# Reading a Helix and Strand: A Nanobody Against an AsnC-Family Regulator

A histidine gives this site its character. It sits near the end of a target helix, polar and aromatic at once, with a greasy leucine on one side and a strand rich in threonine close by. The target is an AsnC family transcriptional regulator from bacteria, possibly one domain of it, and the binder is a nanobody. Structures and binding outcomes alike were computed, the outcomes estimated from the predicted interfaces, and nothing here has been measured.

Target: MAISAYALVRISPNKVKTVVQEARKIPGVKVVHPVTGPYDAIIYLEAADMKELGKVILAEIHGLDGVIDTTTCLVVEYD

Starting nanobody: QVQLQESGGGVVGPGGSLRLACAFSGRIDDDYAMAWFRQTPGEERDFVAAIFWADDDTSYGDFVEGRFTITRDNAKNTVNLQMNFLKPEDTADYYCAALRWLGSPGSRNYWGQGTQVTVSS

Predicted complex (target, then binder):
Amino acid sequence: MAISAYALVRISPNKVKTVVQEARKIPGVKVVHPVTGPYDAIIYLEAADMKELGKVILAEIHGLDGVIDTTTCLVVEYD
Amino acid sequence: QVQLQESGGGVVGPGGSLRLACAFSGRIDDDYAMAWFRQTPGEERDFVAAIFWADDDTSYGDFVEGRFTITRDNAKNTVNLQMNFLKPEDTADYYCAALRWLGSPGSRNYWGQGTQVTVSS
Repeated sequence: MAISAYALVRISPNKVKTVVQEARKIPGVKVVHPVTGPYDAIIYLEAADMKELGKVILAEIHGLDGVIDTTTCLVVEYD
Repeated sequence: QVQLQESGGGVVGPGGSLRLACAFSGRIDDDYAMAWFRQTPGEERDFVAAIFWADDDTSYGDFVEGRFTITRDNAKNTVNLQMNFLKPEDTADYYCAALRWLGSPGSRNYWGQGTQVTVSS
């Protein structure tokens, strides 16, 4: 069973393009969009389970140079 | 509001051991992981270890190679990092973090100030 999530990412000034480019290379990351507003990028990702999701967020995304902080939102199904 | 304070850093010879502690105040919900990161000047931040608050499951960075262990001490409100077989490459500032890896509105990530670990010959 795959899990779908969005990571809302704050990124240091002048690092957004690089973070977006590097984030697209991470296994499980499907879409990366730089955005306006209180966050600098939104990442759509899929993981096999919650443990894999946690590792991608903590090790891969937070490991990118310029990532300040993340907020992860699970996709919920209402039908 | 969560406040984090690292301790236990210092100078040790190669092959030595150190135990870092991260004292936290405030409530840590099951949506959090407590984590350790490290950084040397001019380099990217490395993920070291995490413990997921809901189930105490752990994850480690590849470079750890079984040498470090993260544990939780509920009686003392600490998360500890036991570091064994230390190498000069482990020299860095070590940071504790409370990272909300599942999102609820209004929740925030928290970072400590860091503690220096130096492994010197």

Residues are numbered sequentially along each chain, not by an antibody scheme. The histidine is target His62. In the starting model, binder framework residue Phe37 and CDR3 residue Leu99 lay against it, while Arg45 hydrogen-bonded to its backbone. CDR2 covered the helix around Lys51, Gly54 and Leu58, and the rest of CDR3 ran from Met50 to the strand at Thr70 to Thr72.

## CDR3 along the threonine strand

The first variant combined Phe52Trp + Trp101Phe + Gly103Ser, one mutation in CDR2 and two in CDR3. Predicted binding was essentially unchanged, so the starting design stayed the running best. Phe52 had rested on target Gly54 and Leu58. Trp101 had covered Met50, Leu53 and Gly54, with its backbone hydrogen-bonded to Thr72, and Gly103 had paired backbone to backbone with that same threonine. No reliable placement emerged for the replacements, so the contacts cannot explain the tie.

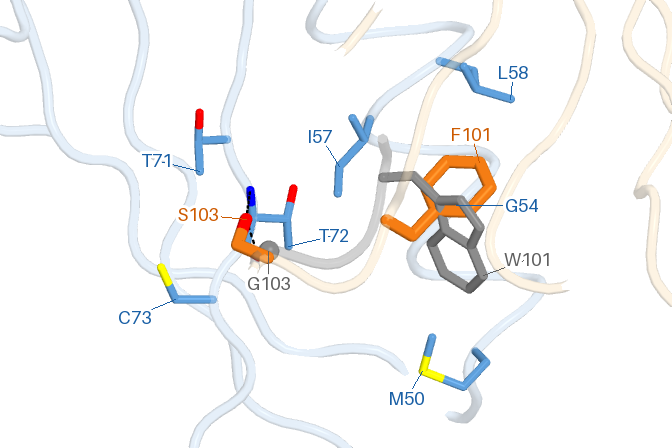
Close-up of Trp101Phe and Gly103Ser, with the old side chains gray, the new ones orange and target residues including Met50, Gly54, Leu58 and Thr72 blue. Here and below, any dashes link polar atoms that lie close in one sampled model; the text counts only contacts that most of the models share.

Next came Leu102Lys + Asn109Tyr, both in CDR3. This variant ranked worse and was set aside. Leu102 had nestled against target Met50 and Leu74, and Asn109 had contacted Asp69 and hydrogen-bonded to the backbone of Thr70. The new side chains were not confidently placed. Lysine's charge is a poor match for two greasy neighbors, which may have contributed.

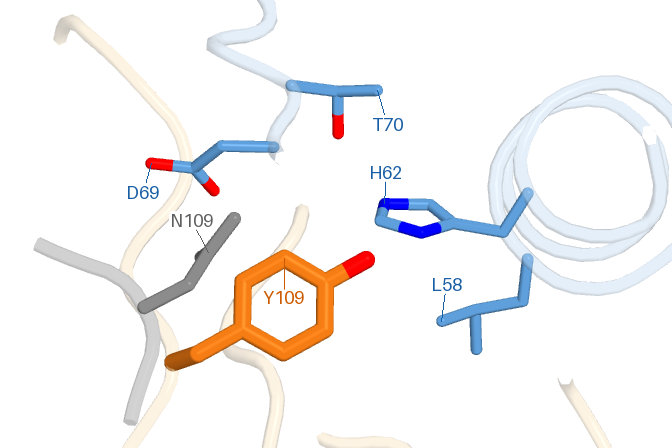
Close-up of Asn109Tyr beside target residues Leu58, His62, Asp69 and Thr70.

The third variant, again built on the starting design, carried Asp57Tyr + Trp101Phe + Gly103Ser. The predicted effect was negative, and the running best stood. In CDR2, Asp57 had formed a salt bridge with target Lys51. Uncharged tyrosine cannot keep that bridge, a possible reason for the loss, although the model gave no dependable position for any of the three new residues.

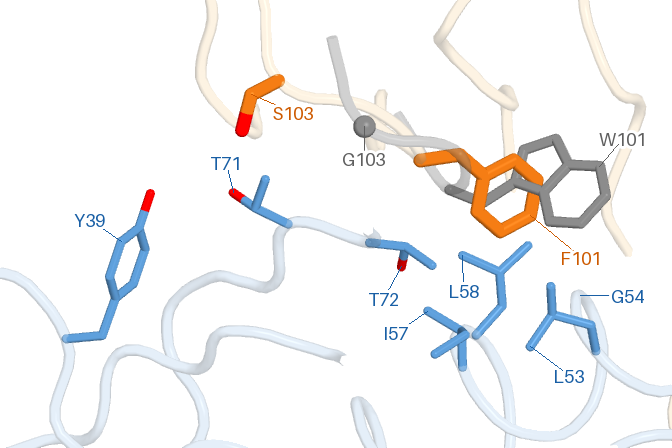
Close-up of Trp101Phe and Gly103Ser near target residues Gly54, Ile57, Leu58, Thr71 and Thr72.

## The Gly54 and Leu58 surface

Phe52Glu + Trp101Met + Asn109Tyr changed CDR2 and both ends of CDR3's contact surface. The variant was predicted to weaken binding and was not carried forward. It put a charge where Phe52 had met Leu58, and a flexible, non-aromatic chain where Trp101 had covered Met50, Leu53 and Gly54. The charge beside leucine probably did not help, but the new contacts were too uncertain to apportion blame.

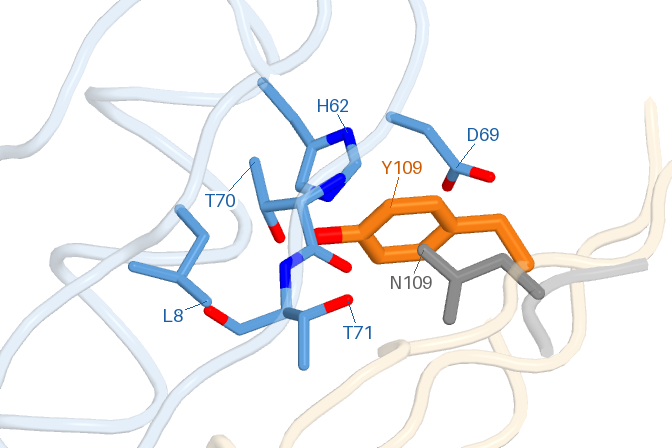
Close-up of Asn109Tyr, with the variant laid onto the earlier design's pose, near target residues His62, Asp69 and Thr70.

Phe52Leu + Trp101Ser replaced the same two aromatics with smaller side chains. Predicted binding was weaker, leaving the starting design in place. Both rings that had covered Gly54 were gone, and lost aromatic surface is a plausible cause. The new side chains had no trustworthy pose.

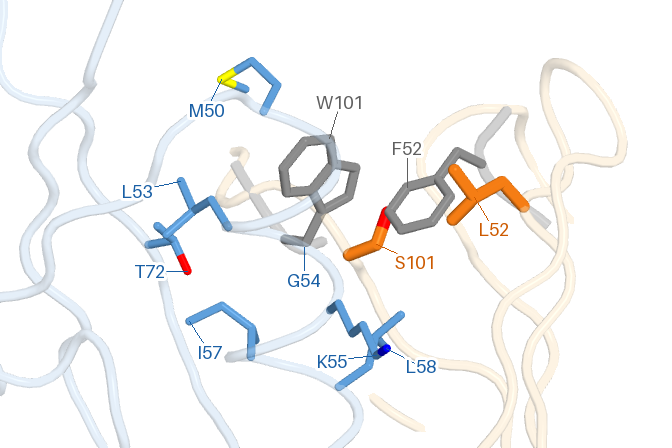
Close-up of Trp101Ser and Phe52Leu over target residues Met50, Leu53, Gly54 and Leu58.

## The CDR3 tip, from Met50 to Asp69

Leu102Ile + Gly103Leu kept the first position greasy and gave the second a bulky side chain. The variant ranked level with the running best, which was retained. Isoleucine resembles the leucine that had lain against Met50 and Leu74, and Gly103 had met Thr72 only through its backbone, so neither swap necessarily cost a contact. That remains an inference, because the new arrangement was not modelled with confidence.

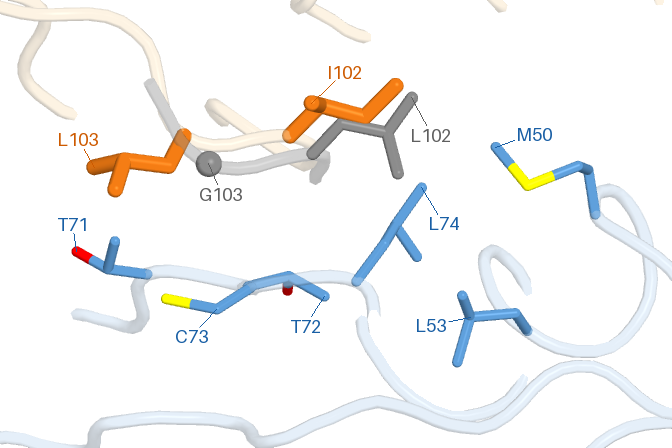
Close-up of Leu102Ile and Gly103Leu near target residues Met50, Thr72 and Leu74.

Asp57Trp + Arg100His + Asn109Tyr followed. It ranked worse, and the design was left unchanged. Tryptophan, like tyrosine, cannot supply the charge that Asp57 had offered Lys51. Arg100 had only grazed Thr70, whereas Asn109 had engaged both Asp69 and the Thr70 backbone. None of the replacements was confidently positioned, so their shares in the loss are unknown.

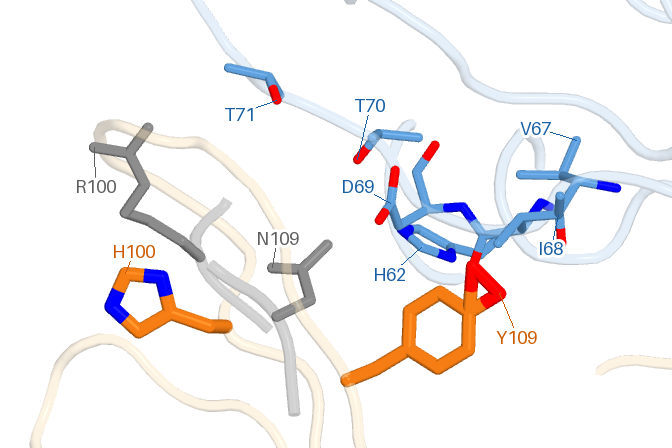
Close-up of Asn109Tyr and Arg100His near target residues His62, Asp69, Thr70 and Thr71.

## Lys55, Leu58 and Thr72

Ser59Thr + Leu99Ile + Gly103Ser touched the edge of CDR2 and two CDR3 positions. A predicted gain made this variant the new running best. Thr59 rested on target Lys55, which Ser59 had scarcely reached, and Phe52 also gained contact there. Ile99 kept Leu58 but gave up His62. Ser103 preserved the backbone pairing with Thr72, and its side chain added a hydrogen bond to that residue's backbone. The extra hydroxyl may have helped, though the three mutations were not separated.

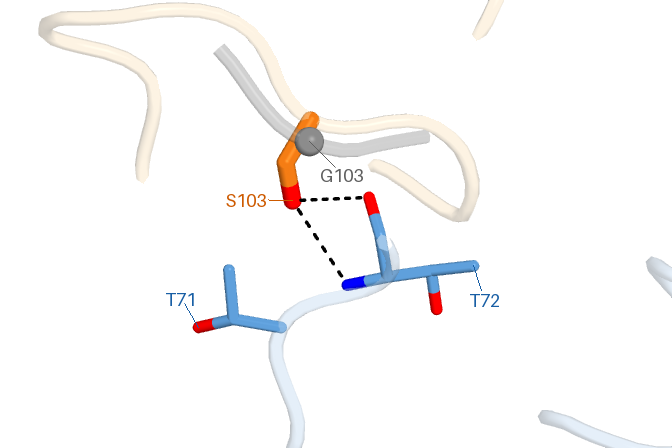
Close-up of Gly103Ser against target residues Thr71 and Thr72.

On this improved design, Asp55Trp + Ile99Met + Asn109Lys was tried. The predicted effect was negative, and the mutations were dropped. Asp55 had made slight contact with Lys51, Ile99 had rested on Leu58, and Asn109 had hydrogen-bonded to Asp69. Lysine might be expected to suit Asp69 by charge, so the loss is not readily explained, especially without a confident model of the new contacts.

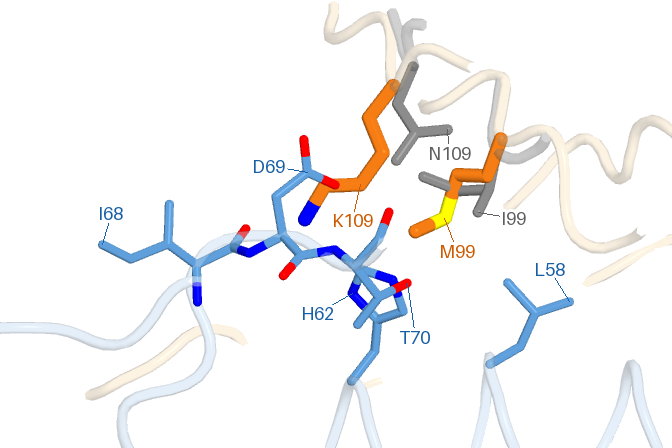
Close-up of Asn109Lys and Ile99Met, with the variant laid onto the earlier design's pose, near target residues Leu58, His62 and Asp69.

Phe52Leu + Thr58Ile + Thr59Ser changed three CDR2 positions. Predicted binding was weaker than the running best, which therefore stayed. Leucine removed the ring that had covered Gly54, Lys55 and Leu58, while serine took back the methyl group at the Lys55 contact. Either loss of surface could have contributed. Thr58 had been only marginally involved, and the new poses were unclear.

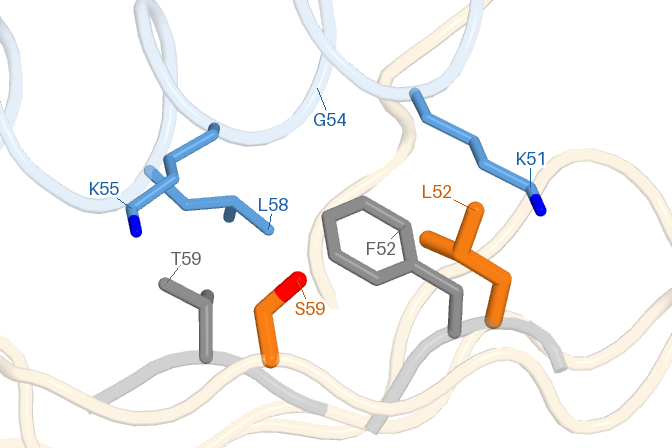
Close-up of Phe52Leu and Thr59Ser over target residues Lys51, Gly54, Lys55 and Leu58.

## The aromatic pair over the helix

Phe52Trp + Trp101Phe returned, now alongside Thr59, Ile99 and Ser103. The variant ranked better and became the running best. Trp52 covered Lys51 and Gly54 in place of Phe52's contacts with Gly54, Lys55 and Leu58. Phe101 gave up Met50, Leu53 and the backbone hydrogen bond to Thr72, but reached Ile57, Leu58 and Thr72 while keeping Gly54. Binder residues Arg45 and Trp111 also gained contacts with His62. Keeping both positions aromatic seems to suit this surface, though the pair was not split.

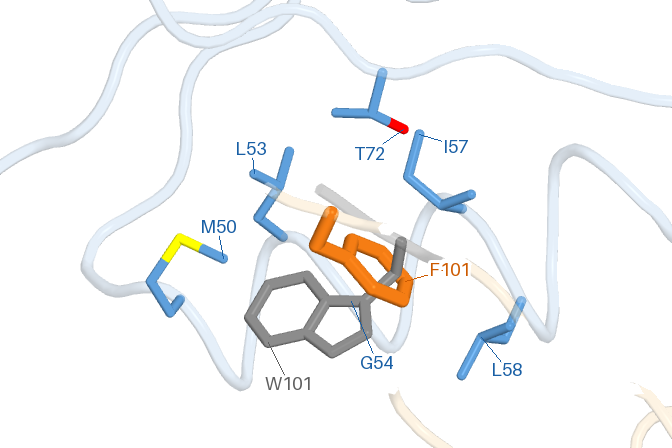
Close-up of Trp101Phe over target residues Gly54, Ile57, Leu58 and Thr72.

Trp52Gln + Arg100Asn then altered the updated design. Predicted binding was far weaker, and both mutations were discarded. Gln52 lost Gly54 and only grazed Met50 and Lys51, a likely cost of swapping a broad ring for a smaller polar chain. Residue 100 made the same slight contact with Thr72 before and after, so it offers no visible explanation.

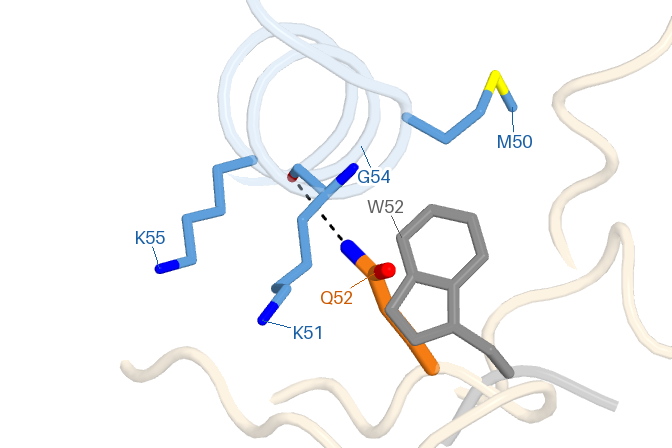
Close-up of Trp52Gln near target residues Met50, Lys51, Gly54 and Lys55.

Ile99Leu + Phe101Trp restored two starting residues. The result was a large predicted loss, and Ile99 and Phe101 were kept. Leu99 regained His62 and Trp101 recovered Met50 and the backbone bond to Thr72, but residue 101 gave up its packing on Ile57, Leu58 and Thr72. Arg45 and Trp111 also lost their His62 contacts. With gains and losses mixed, the contacts do not account for so large a drop.

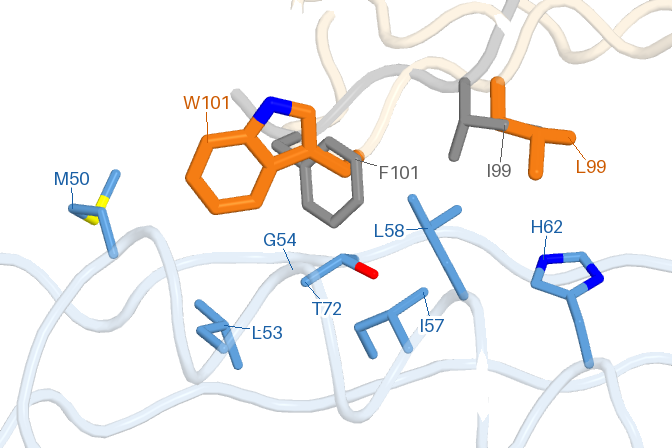
Close-up of Phe101Trp and Ile99Leu near target residues Met50, Gly54, Ile57, Leu58 and His62.

## Lys51 and the far end of CDR3

Asp57Tyr + Arg100Ser paired a CDR2 mutation with one in CDR3. It was predicted to strengthen binding and was carried forward. Tyr57 still lay against Lys51, as Asp57 had in the running best, and Ser100 touched Thr72 as lightly as Arg100 had. The listed contacts therefore do not reveal the source of the gain.

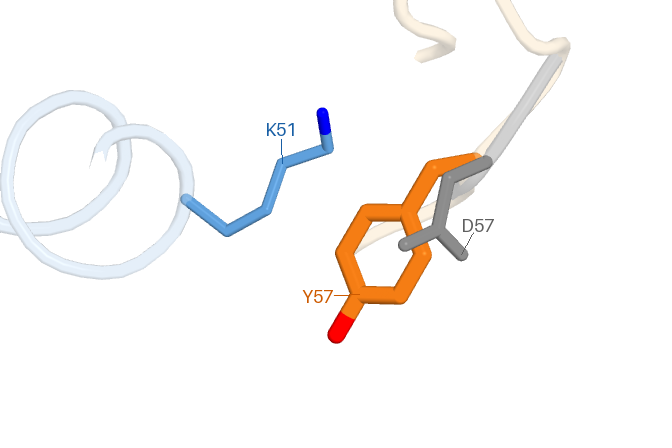
Close-up of Asp57Tyr against target residue Lys51.

Ala54Ser + Leu102Met + Asn109Trp came next. This variant ranked better again and replaced the running best. Trp109 gave up Asp69 but covered Leu58 and His62, and its side chain hydrogen-bonded to the Thr70 backbone. Met102 reached Met50 as well as Leu74, while residue 54 had no steady target contact in either form. The whole pose shifted, and binder Glu44 gained a salt bridge with Lys15 and a hydrogen bond to Ser12. Tryptophan's large ring probably suits Leu58 and His62, but the gain belongs to the combination.

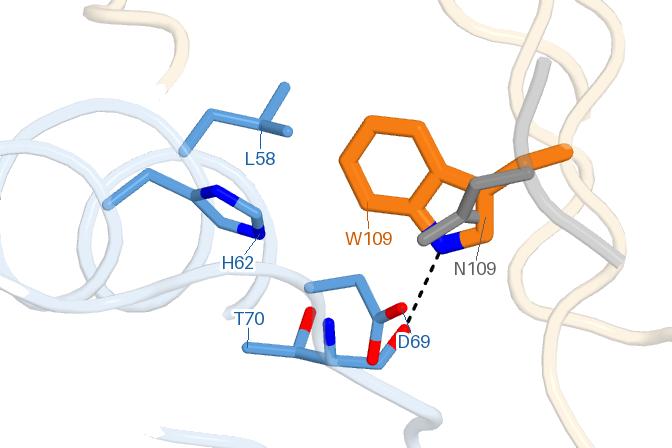
Close-up of Asn109Trp over target residues Leu58, His62, Asp69 and Thr70.

## CDR1 and the center of the interface

Ala33Ile + Tyr57Gln + Phe101Val reached into CDR1 as well as CDR2 and CDR3. It ranked far worse, and the running best was kept. Ala33 had only brushed Leu58, Tyr57 had rested on Lys51, and Phe101 had covered Met50, Gly54, Ile57, Leu58 and Thr72. Losing two aromatic rings may well have mattered, but no new pose was reliable enough to divide the loss.

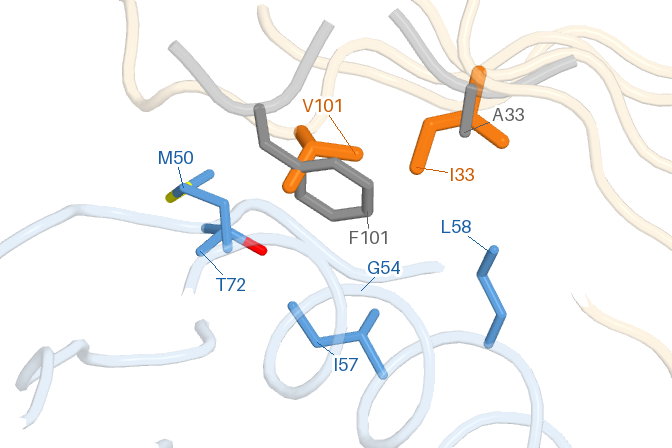
Close-up of Phe101Val and Ala33Ile near target residues Met50, Gly54, Ile57, Leu58 and Thr72.

The best design overall was therefore the one reached with Ala54Ser + Leu102Met + Asn109Trp. It ranked far better than the start, with a predicted interface of moderate confidence.

Final nanobody: QVQLQESGGGVVGPGGSLRLACAFSGRIDDDYAMAWFRQTPGEERDFVAAIWWSDDYTTYGDFVEGRFTITRDNAKNTVNLQMNFLKPEDTADYYCAAISFMSSPGSRWYWGQGTQVTVSS

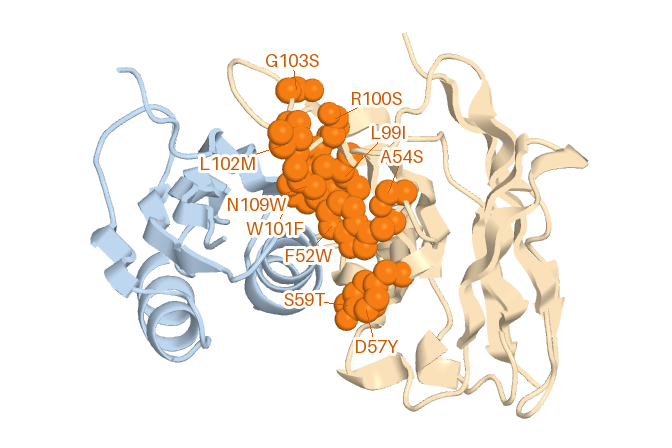
The whole final complex, with the target pale blue, the binder pale orange and the side chains that differ from the start shown as orange spheres.

## What this target wants from a binder

The predictions favored broad aromatic cover over the helix. Position 52 worked best as tryptophan, over Met50, Lys51 and Gly54, and position 101 as phenylalanine, reaching from Met50 to Thr72. Variants with non-aromatic residues at either position all ranked worse, always alongside other mutations. Restoring Trp101 together with Leu99 was also costly, so ring size or context may matter too.

At the CDR3 ends, methionine at 102 suited Met50 and Leu74, while lysine there accompanied a loss. Tryptophan at 109 suited Leu58 and His62. Tyrosine at 109 appeared only in losing combinations, so being aromatic may not be enough.

Near the lysines, threonine at 59 rested on Lys55, and Asp55 formed a salt bridge with Lys51 in the final model. Position 57 was less clear: tyrosine accompanied both a loss and a gain. Serine at 103 likewise depended on its partners, and in the final model Ser107 supplied the hydrogen bonds to Thr72.

The framework contributed as well, with Phe37 on His62, Phe47 on Leu58 and Ala59, and Glu44 bridging to Lys15, although Glu43 and Glu44 also sat near the like-charged Asp65. None of these was mutated, so their importance is inferred from contacts alone. For a new binder, the predictions favor keeping the aromatic cover, placing acids near the lysines, and avoiding charged or small polar side chains against Gly54 and Leu58.